# Shaping a nanobody against a polymerase beta-like domain

The target, a DNA polymerase beta-like N-terminal domain-containing protein from the Microgenomates group: MSNSEIARLLRNVAAAYTVKDEQKFHFQIIAYQRAADSIEHATSEVKDLWKEGKLDALAGIGPSIKSHLDELFKTGRVRHFDWVTRGLPASMFKLLEIPTFGPKKAYKLAIEFNLKNAQSVVGDLEKIAKSGRIATLEGFGEKSEQDIVRAIAEYKQGLAKITRMVLPYAYEIASKMVSYLKKSPGVRQVFPLGSLRRMVATVGDIDIAVASSDPKSVIEYFVNYPAATRVKR

The starting nanobody, numbered sequentially rather than by an antibody scheme: QVQLQESGGGLVQAGGSLRLSCAASGYTISGAINGWYRQAPGKEREFVAAILSGGVTDYADSVKGRFTISRDNAKNTVYLQMNSLKPEDTAVYYCAALLDLPTDKIYWGQGTQVTVSS

This is the structural model for those sequences.
């Protein structure tokens, strides 16, 4: 689980508390929001810190959230998070991925239009917004509806750009990364994985496997790659 | 037994200052979230300021730049410095503590009255 995935999970907990009662749960909301910010900006992968028993090195994160991270890595779930989010539509958390969407807006739209399917919710909401139905809703108008249409379009455009890469270009990038990583001290082998290994026409991610006795030095060497885009082991 | 005791409230003219204190016992403030809420007559209790374990602070928009939360871990005491007070700041101010995020239990003081005259 990457730092970005952990940060999103913590922000979803803060969002759940916000929807339940923003004033009553203000302490919980800011604790989870600030922890998410700290993890997103951490210089090390939190999972690696956990494996080394070094969660105390995470600045700005209190003992309750460190305990939640420990439970997450041991079991894959945090029971308290399940409790906080119980009864909320899973689709609202998907809508939070759209920039400018706050918890109350996401919840209201999910409830008012009965949007239950997290996998389709962005497309479903786009159709509703383009039909003018959001503008008639209390607290919304034509301007906010147009802002929603634009935000969804930009979100989808960003995803399409990330998930689609021309195979010759992706292979060229992977080859440069493989050559760069082979120069790292302690690296024994480097291989491309995933769709590049299968030579499919489109590539969403560039996955590279590295065999190393010193993964810290490999990660440090990789962050100095002049054209680095995303790092996976 | 967790106890929170506020002091420092009173009557002050608009534009004036007050410093509230909250003496805590039964727990160590540095390991908890401590803060202040307030309740004006006829209104719901609302958040004012918090200081988290680790020392990070947060404020309601209505008080940012005017109020400062701080703590003295050696005295186990939390403070709220209130500057540039306005009549709309008139309320009962409650010290609050949350010892553990999963419990959701907030411990409250008895409250101290702050009255800001126009």
């Amino acid at each position: 689980m990457s730092n970005s995935e952990i940060a999103r999970l913590l922000r979803n907990v803060a969002a759940a508390y916000t929807v339940k009662d923003e004033q009553k749960f203000h302490f919980q909301i800011i604790a989870y929001q600030r922890a998410a910010d700290s993890i997103e900006h951490a210089t090390s992968e939190v999972k690696d810190l956990w494996k080394e028993g070094k969660l105390d090195a995470l600045a700005g994160i209190g003992p309750s959230i460190k305990s939640h991270l420990d439970e997450l890595f041991k079991t894959g779930r945090v029971r308290h998070f399940d409790w906080v989010t119980r009864g909320l539509p899973a689709s609202m958390f998907k809508l939070l991925e759209i920039p400018t969407f706050g918890p109350k807006k996401a919840y209201k739209l999910a409830i008012e239009f009965n949007l239950k399917n997290a996998q389709s919710v962005v497309g479903d909401l786009e159709k509703i917004a383009k039909s003018g139905r959001i503008a008639t809703l209390e607290g919304f108008g034509e301007k906010s509806e147009q802002d929603i249409v634009r935000a969804i379009a930009e979100y989808k455009q960003g995803l399409a750009k990330i998930t689609r890469m021309v195979l010759p270009y992706a292979y060229e990038i992977a080859s440069k990364m493989v050559s760069y990583l082979k120069k790292s001290p302690g690296v024994r082998q480097v291989f491309p994985l995933g769709s590049l290994r299968r030579m499919v026409a489109t590539v969403g991610d560039i996955d590279i496997a590295v065999a190393s006795s010193d993964p810290k030095s490999v990660i440090e060497y990789f962050v100095n790659y002049p054209a680095a885009t995303r790092v996976k082991r | 037994q967790v106890q929170l005791q506020e002091s420092g409230g009173g009557l002050v003219q608009a534009g004036g200052s007050l410093r509230l204190s909250c003496a805590a016992s039964g727990y160590t403030i540095s390991g908890a979230i401590n803060g202040w809420y307030r309740q004006a007559p006829g209104k719901e209790r609302e958040f004012v300021a918090a200081i988290l374990s680790g020392g990070v602070t947060d404020y309601a928009d209505s008080v940012k730049g005017r109020f400062t939360i701080s703590r003295d871990n050696a005295k186990n005491t939390v403070y709220l410095q209130m500057n540039s007070l306005k009549p709309e700041d008139t309320a009962v101010y409650y010290c609050a503590a949350l010892l553990d995020l999963p419990t959701d239990k907030i411990y409250w003081g008895q409250g101290t009255q702050v009255t800001v005259s126009s």

The site is mostly helical. Target F27 lies among nanobody I33, Y37, F47, A50, A96, L98 and I106. On one side, CDR2 meets target I30 and R34; on the other, CDR3 sets L101 against target Q28, A31, Y32, S64 and I65. Every structure and outcome here is a model's prediction, untested by experiment.

## Around F27 and along CDR3

The first variant is A50Y/D100H. A50, in CDR2, packs against target F27, and D100, in CDR3, hydrogen-bonds to target S64. The pair is predicted to diminish binding sharply, and no reliable pose emerges. Tyrosine may crowd F27, or histidine may be a poor partner for S64; we cannot separate the two.

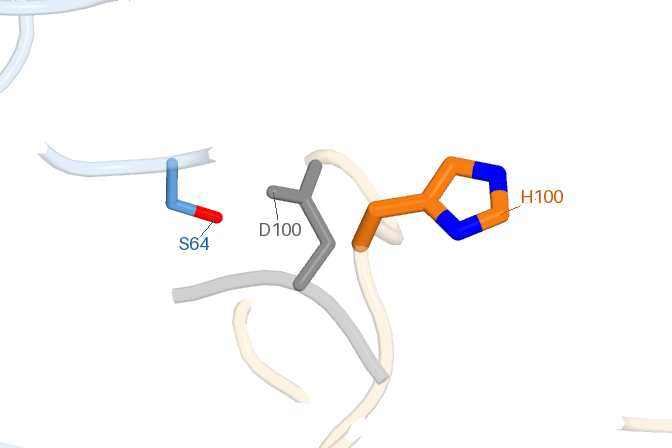
D100H near target S64, overlaid on the earlier pose, with the old side chain gray, the new one orange and target residues blue. Only one of the repeated predictions is pictured each time, with dashes for its possible hydrogen bonds; only those that persist from model to model count as bonds in the text.

A97L/D104E changes two CDR3 residues, one grazing target F27, the other hydrogen-bonded to target Y17. The calculation disfavors it. L97 still only grazes F27, while E104 reaches target Y17, Q28, Y32, S64 and H80. However, D100's bond and L101's packing with target S64 disappear, so the longer glutamate may win its contacts at its neighbors' expense.

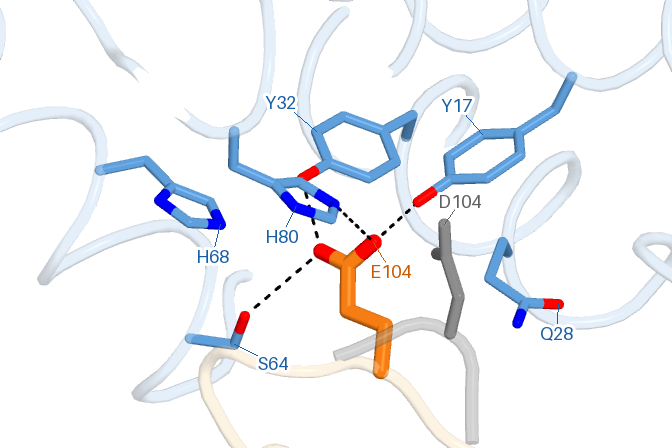
D104E among target Y17, Q28, Y32, S64 and H80, with the old binder laid onto the new pose.

L101K/D104N replaces the leucine nestled between target Y32 and I65, along with the aspartate bonded to target Y17. Predicted binding is greatly diminished. N104 bonds to target Q28, but K101 finds no lasting contact and I106 leaves target F27. A charged side chain probably suits the leucine's largely nonpolar niche badly, though N104 may contribute.

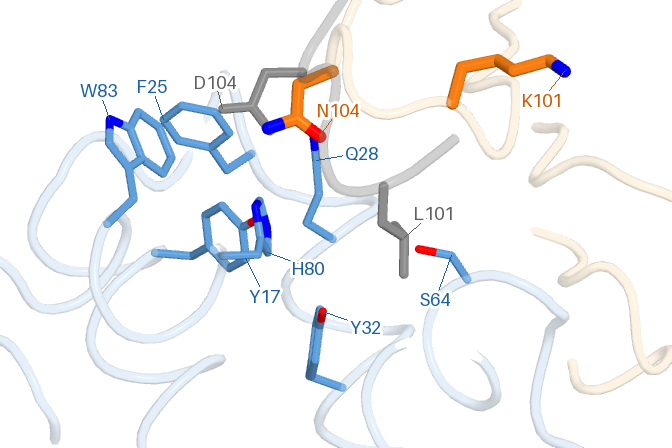
L101K/D104N with target Y17, Q28, Y32 and S64.

In T57W/A96M, the CDR2 threonine only brushes target R34, whereas the CDR3 alanine packs on target F27. This variant is strongly disfavored and yields no dependable pose. Both swaps add bulk, and I suspect there is little room for methionine beside F27.

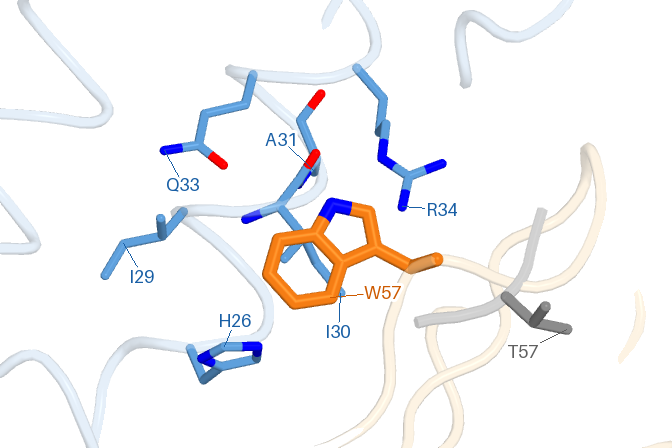
T57W near target I30 and R34, overlaid on the earlier pose.

D58T/A96I revisits that alanine and replaces a CDR2 aspartate that salt-bridges target R34, hydrogen-bonds to H26 and packs on I30. It is predicted to diminish binding severely, again without a trustworthy pose. Threonine cannot balance the arginine's charge, and branched isoleucine may crowd F27; either could be responsible.

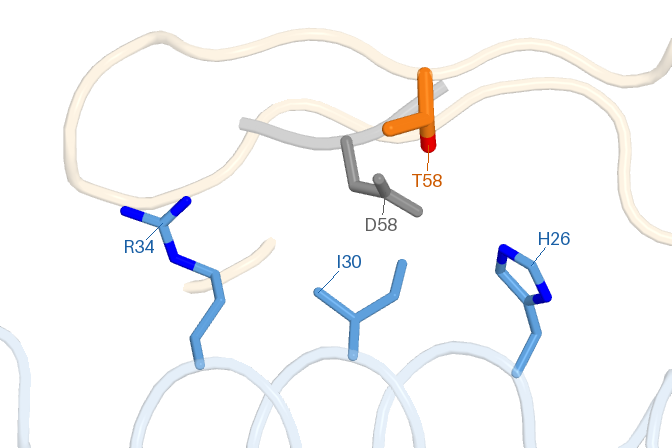
D58T with target H26, I30 and R34.

## The K24 edge and the CDR2 flank

I106K is a single swap at the end of CDR3, where isoleucine packs on target F27. The calculation favors it, and it becomes the current lead. Lysine keeps that packing and adds a hydrogen bond to the backbone of target K24, while D104 settles against target F25. Its carbon chain apparently stands in for isoleucine, leaving the amine free to reach a carbonyl.

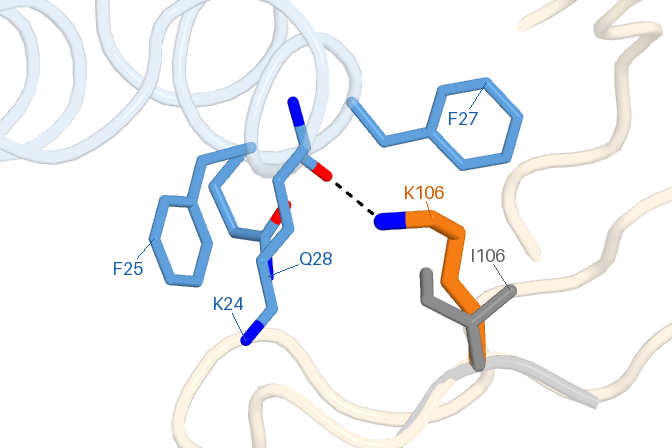
I106K with target K24, F25 and F27.

On this background, A50L/D104V alters the alanine against target F27 and an aspartate that now salt-bridges target K24 and touches F25. The pair is heavily disfavored, with no credible pose. Valine cannot form the salt bridge, but the resemblance to the A50Y variant also suggests that position 50 lacks room for a large side chain.

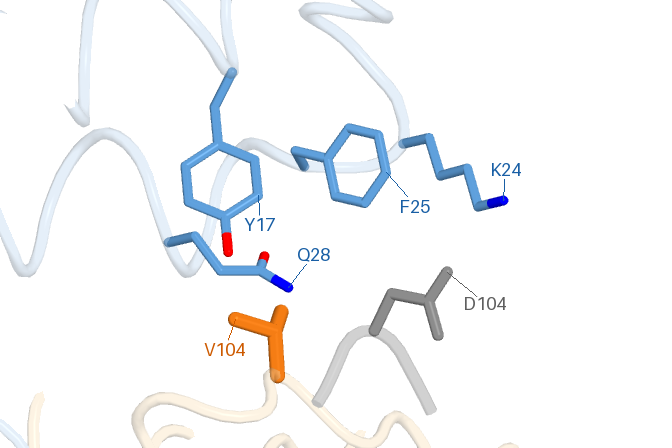
D104V near target Y17, K24 and F25, overlaid on the earlier pose.

L52R changes only the CDR2 leucine lying on target I30 and R34. Binding is predicted to diminish steeply, and the model cannot place the nanobody with confidence. The likely trouble is putting a positive charge next to R34 while giving up a good hydrophobic partner for I30.

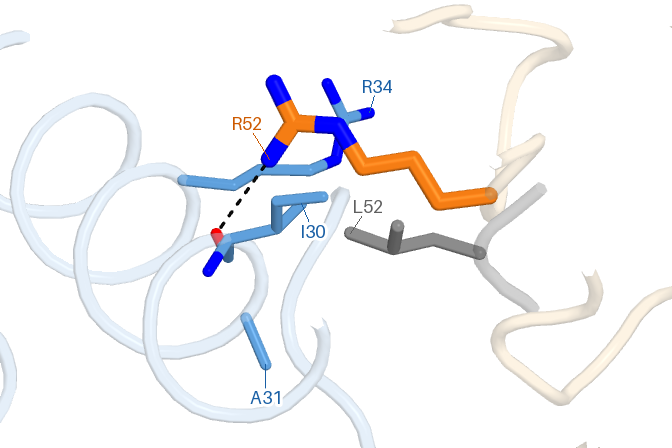
L52R with target I30, A31 and R34.

P102E/D104P moves a proline along CDR3. P102 packs on target H68 and H80, and D104 still holds target K24 and F25. The swaps are predicted to boost binding, giving a new lead. E102 hydrogen-bonds to H68 and stays against H80, while P104 makes only glancing contacts. L101 gains a backbone bond to target Y17 and L52 reaches target A31, although the bonds from Y37 and F47 to target Q23 and from D58 to target H26 go. Glutamate plausibly suits the histidines and proline may steady the loop, but neither is tested alone.

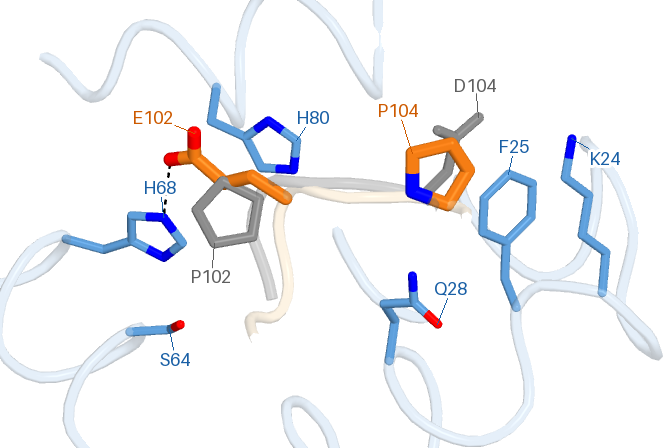
P102E/D104P with target K24, F25, H68 and H80.

## The F27 pocket and its rim

A96H/P104F puts rings in place of the alanine against target F27 and the proline skimming target K24, F25 and Q28. The calculation disfavors this by a wide margin. H96 still touches F27 and F104 packs on target F25 and W83, but L52 and T57 lose their hold on target R34. The added bulk may shift the nanobody, which fits the other variants enlarged at 96.

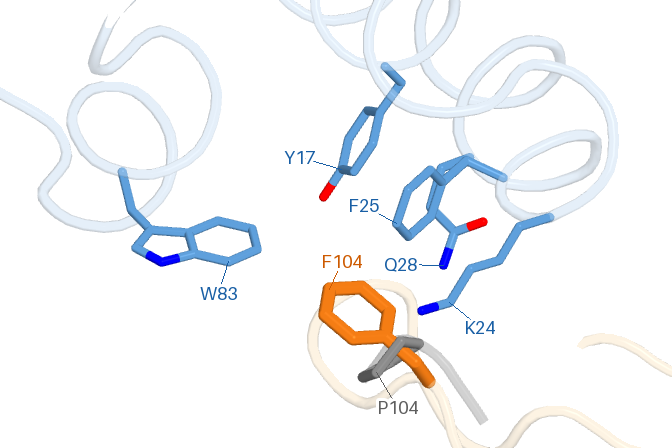
P104F with target K24, F25 and W83.

I33L/K106R makes conservative swaps at two residues touching target F27: the CDR1 isoleucine and the lysine bonded to target K24's backbone. Predicted binding is essentially unchanged, so the lead stays. L33 also reaches target A31, and R106 keeps F27 while bonding to target Q23's backbone instead. F47 loses F27, and the gains and losses seem to cancel.

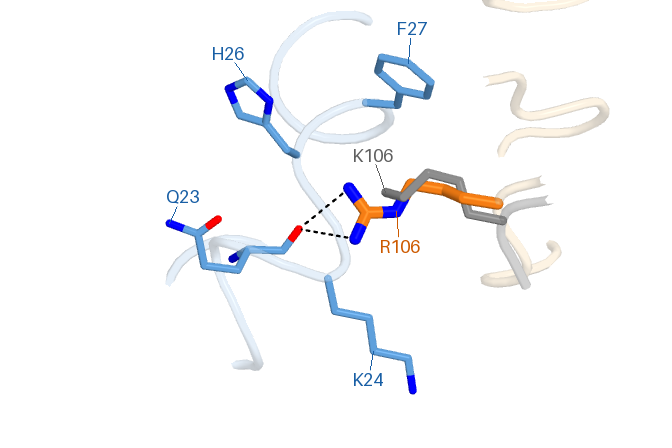
K106R with target Q23, K24 and F27.

G35L/D58Y replaces a CDR1 glycine that just reaches target F27 and the aspartate paired with target R34. It is predicted to diminish binding drastically. Y58 keeps target I30 but has no salt bridge, and L35 packs on F27 as I33 and Y37 lose it. Both the missing charge and a crowded pocket could matter.

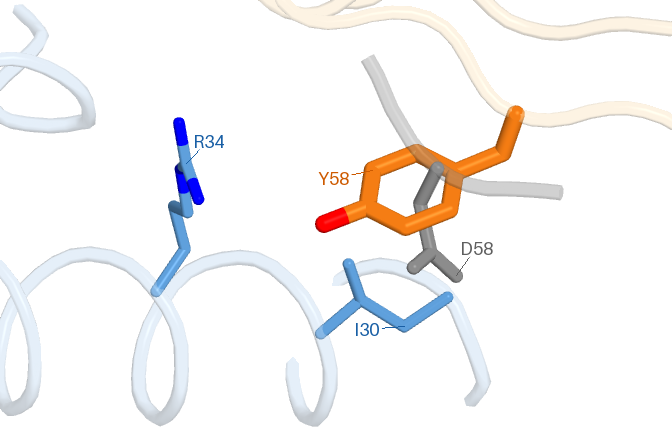
D58Y with target I30 and R34.

I33V/K105D trims the isoleucine against target F27 and reverses the charge of a CDR3 lysine with no persistent target contact. This pair is favored and becomes the current lead. V33 retains F27, D105 forms a salt bridge with target K24, and P104 now packs on target F25. Putting an acid in place of a base near K24 is the likelier explanation, although the valine may help too.

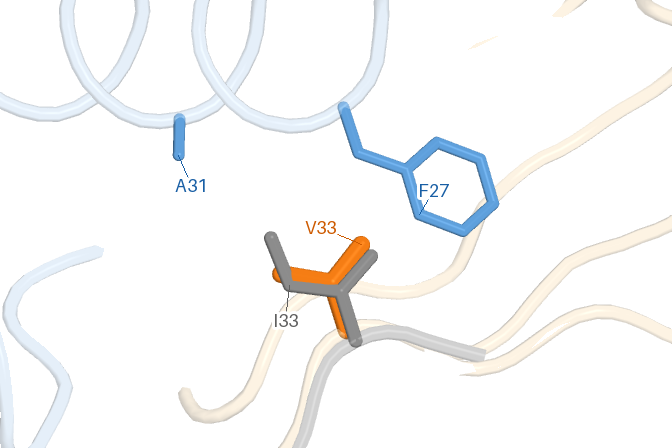
I33V with target F27 and A31.

G35F changes only the glycine at the fringe of target F27. The calculation strongly disfavors it. The new ring packs on F27, but V33 and Y37 lose that contact and F47 loses target H26. With G35L showing the same pattern, glycine's job is probably to leave space for the target's ring.

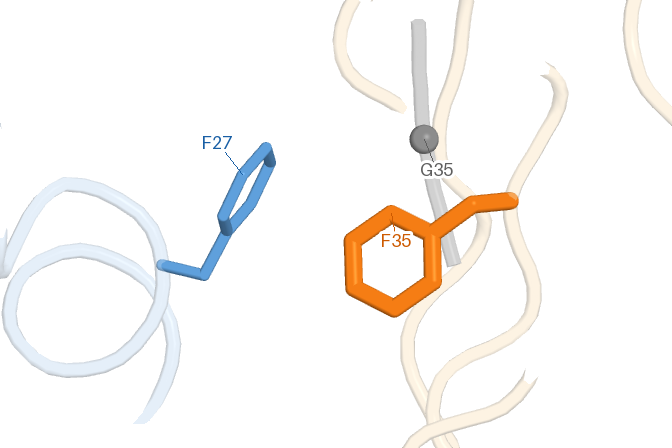
G35F with target F27.

In G54L/T103S, the CDR2 glycine lies at the edge of target G60, and the CDR3 threonine bonds through its backbone to target Q28. The calculation is indifferent, and neither swap is kept. L54 packs on target G60 and I61, S103 preserves the backbone bond, and the earlier bonds to target Q23 and H26 return, while P104 leaves target F25. The contacts do not explain why these additions bring no gain.

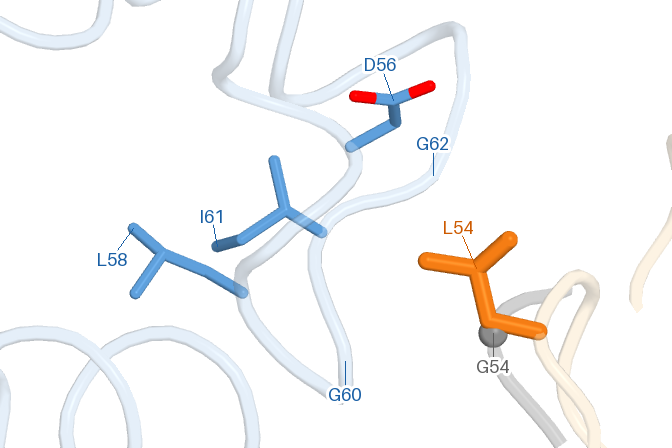
G54L with target G60, I61 and G62.

## What the site asks for

The best design carries I33V/P102E/D104P/K105D/I106K. It has a confidently modelled interface and is predicted to bind far better than the start.

Its sequence: QVQLQESGGGLVQAGGSLRLSCAASGYTISGAVNGWYRQAPGKEREFVAAILSGGVTDYADSVKGRFTISRDNAKNTVYLQMNSLKPEDTAVYYCAALLDLETPDKYWGQGTQVTVSS

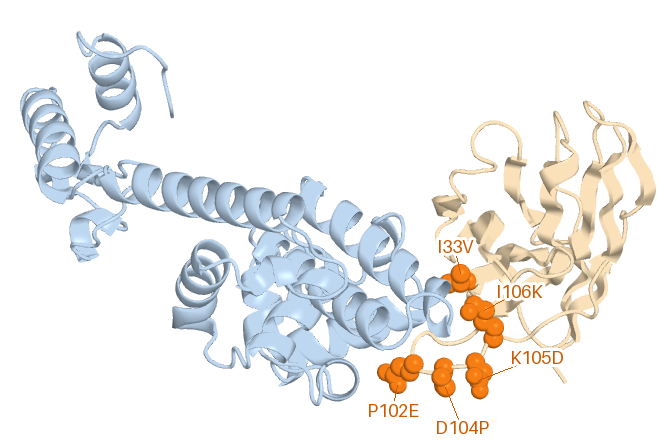
The final complex, with the target pale blue, the nanobody pale orange and side chains that differ from the start as orange spheres.

The predictions favor a roomy hydrophobic pocket for target F27, lined by nanobody V33, Y37, F47 and L98, with small residues at 35, 50 and 96. Bulk at these three positions is best avoided, though only 35 is tested alone. On the flanks, they favor leucine at 52 against target I30 and R34, aspartate at 58 opposite R34, and leucine at 101 between target Y32 and I65, with D100 bonded to target S64. Variants with a positive charge at 52 or 101, or without the acid at 58, are strongly disfavored.

The predicted gains center on CDR3: glutamate at 102 for target H68, proline at 104 beside target F25, aspartate at 105 for target K24, and a long basic side chain at 106 that lies on target F27 and reaches the target backbone. Of these, only K106 earns its credit in isolation. Throughout, the calculation tends to favor new contacts that leave the existing packing intact over larger side chains that displace their neighbors.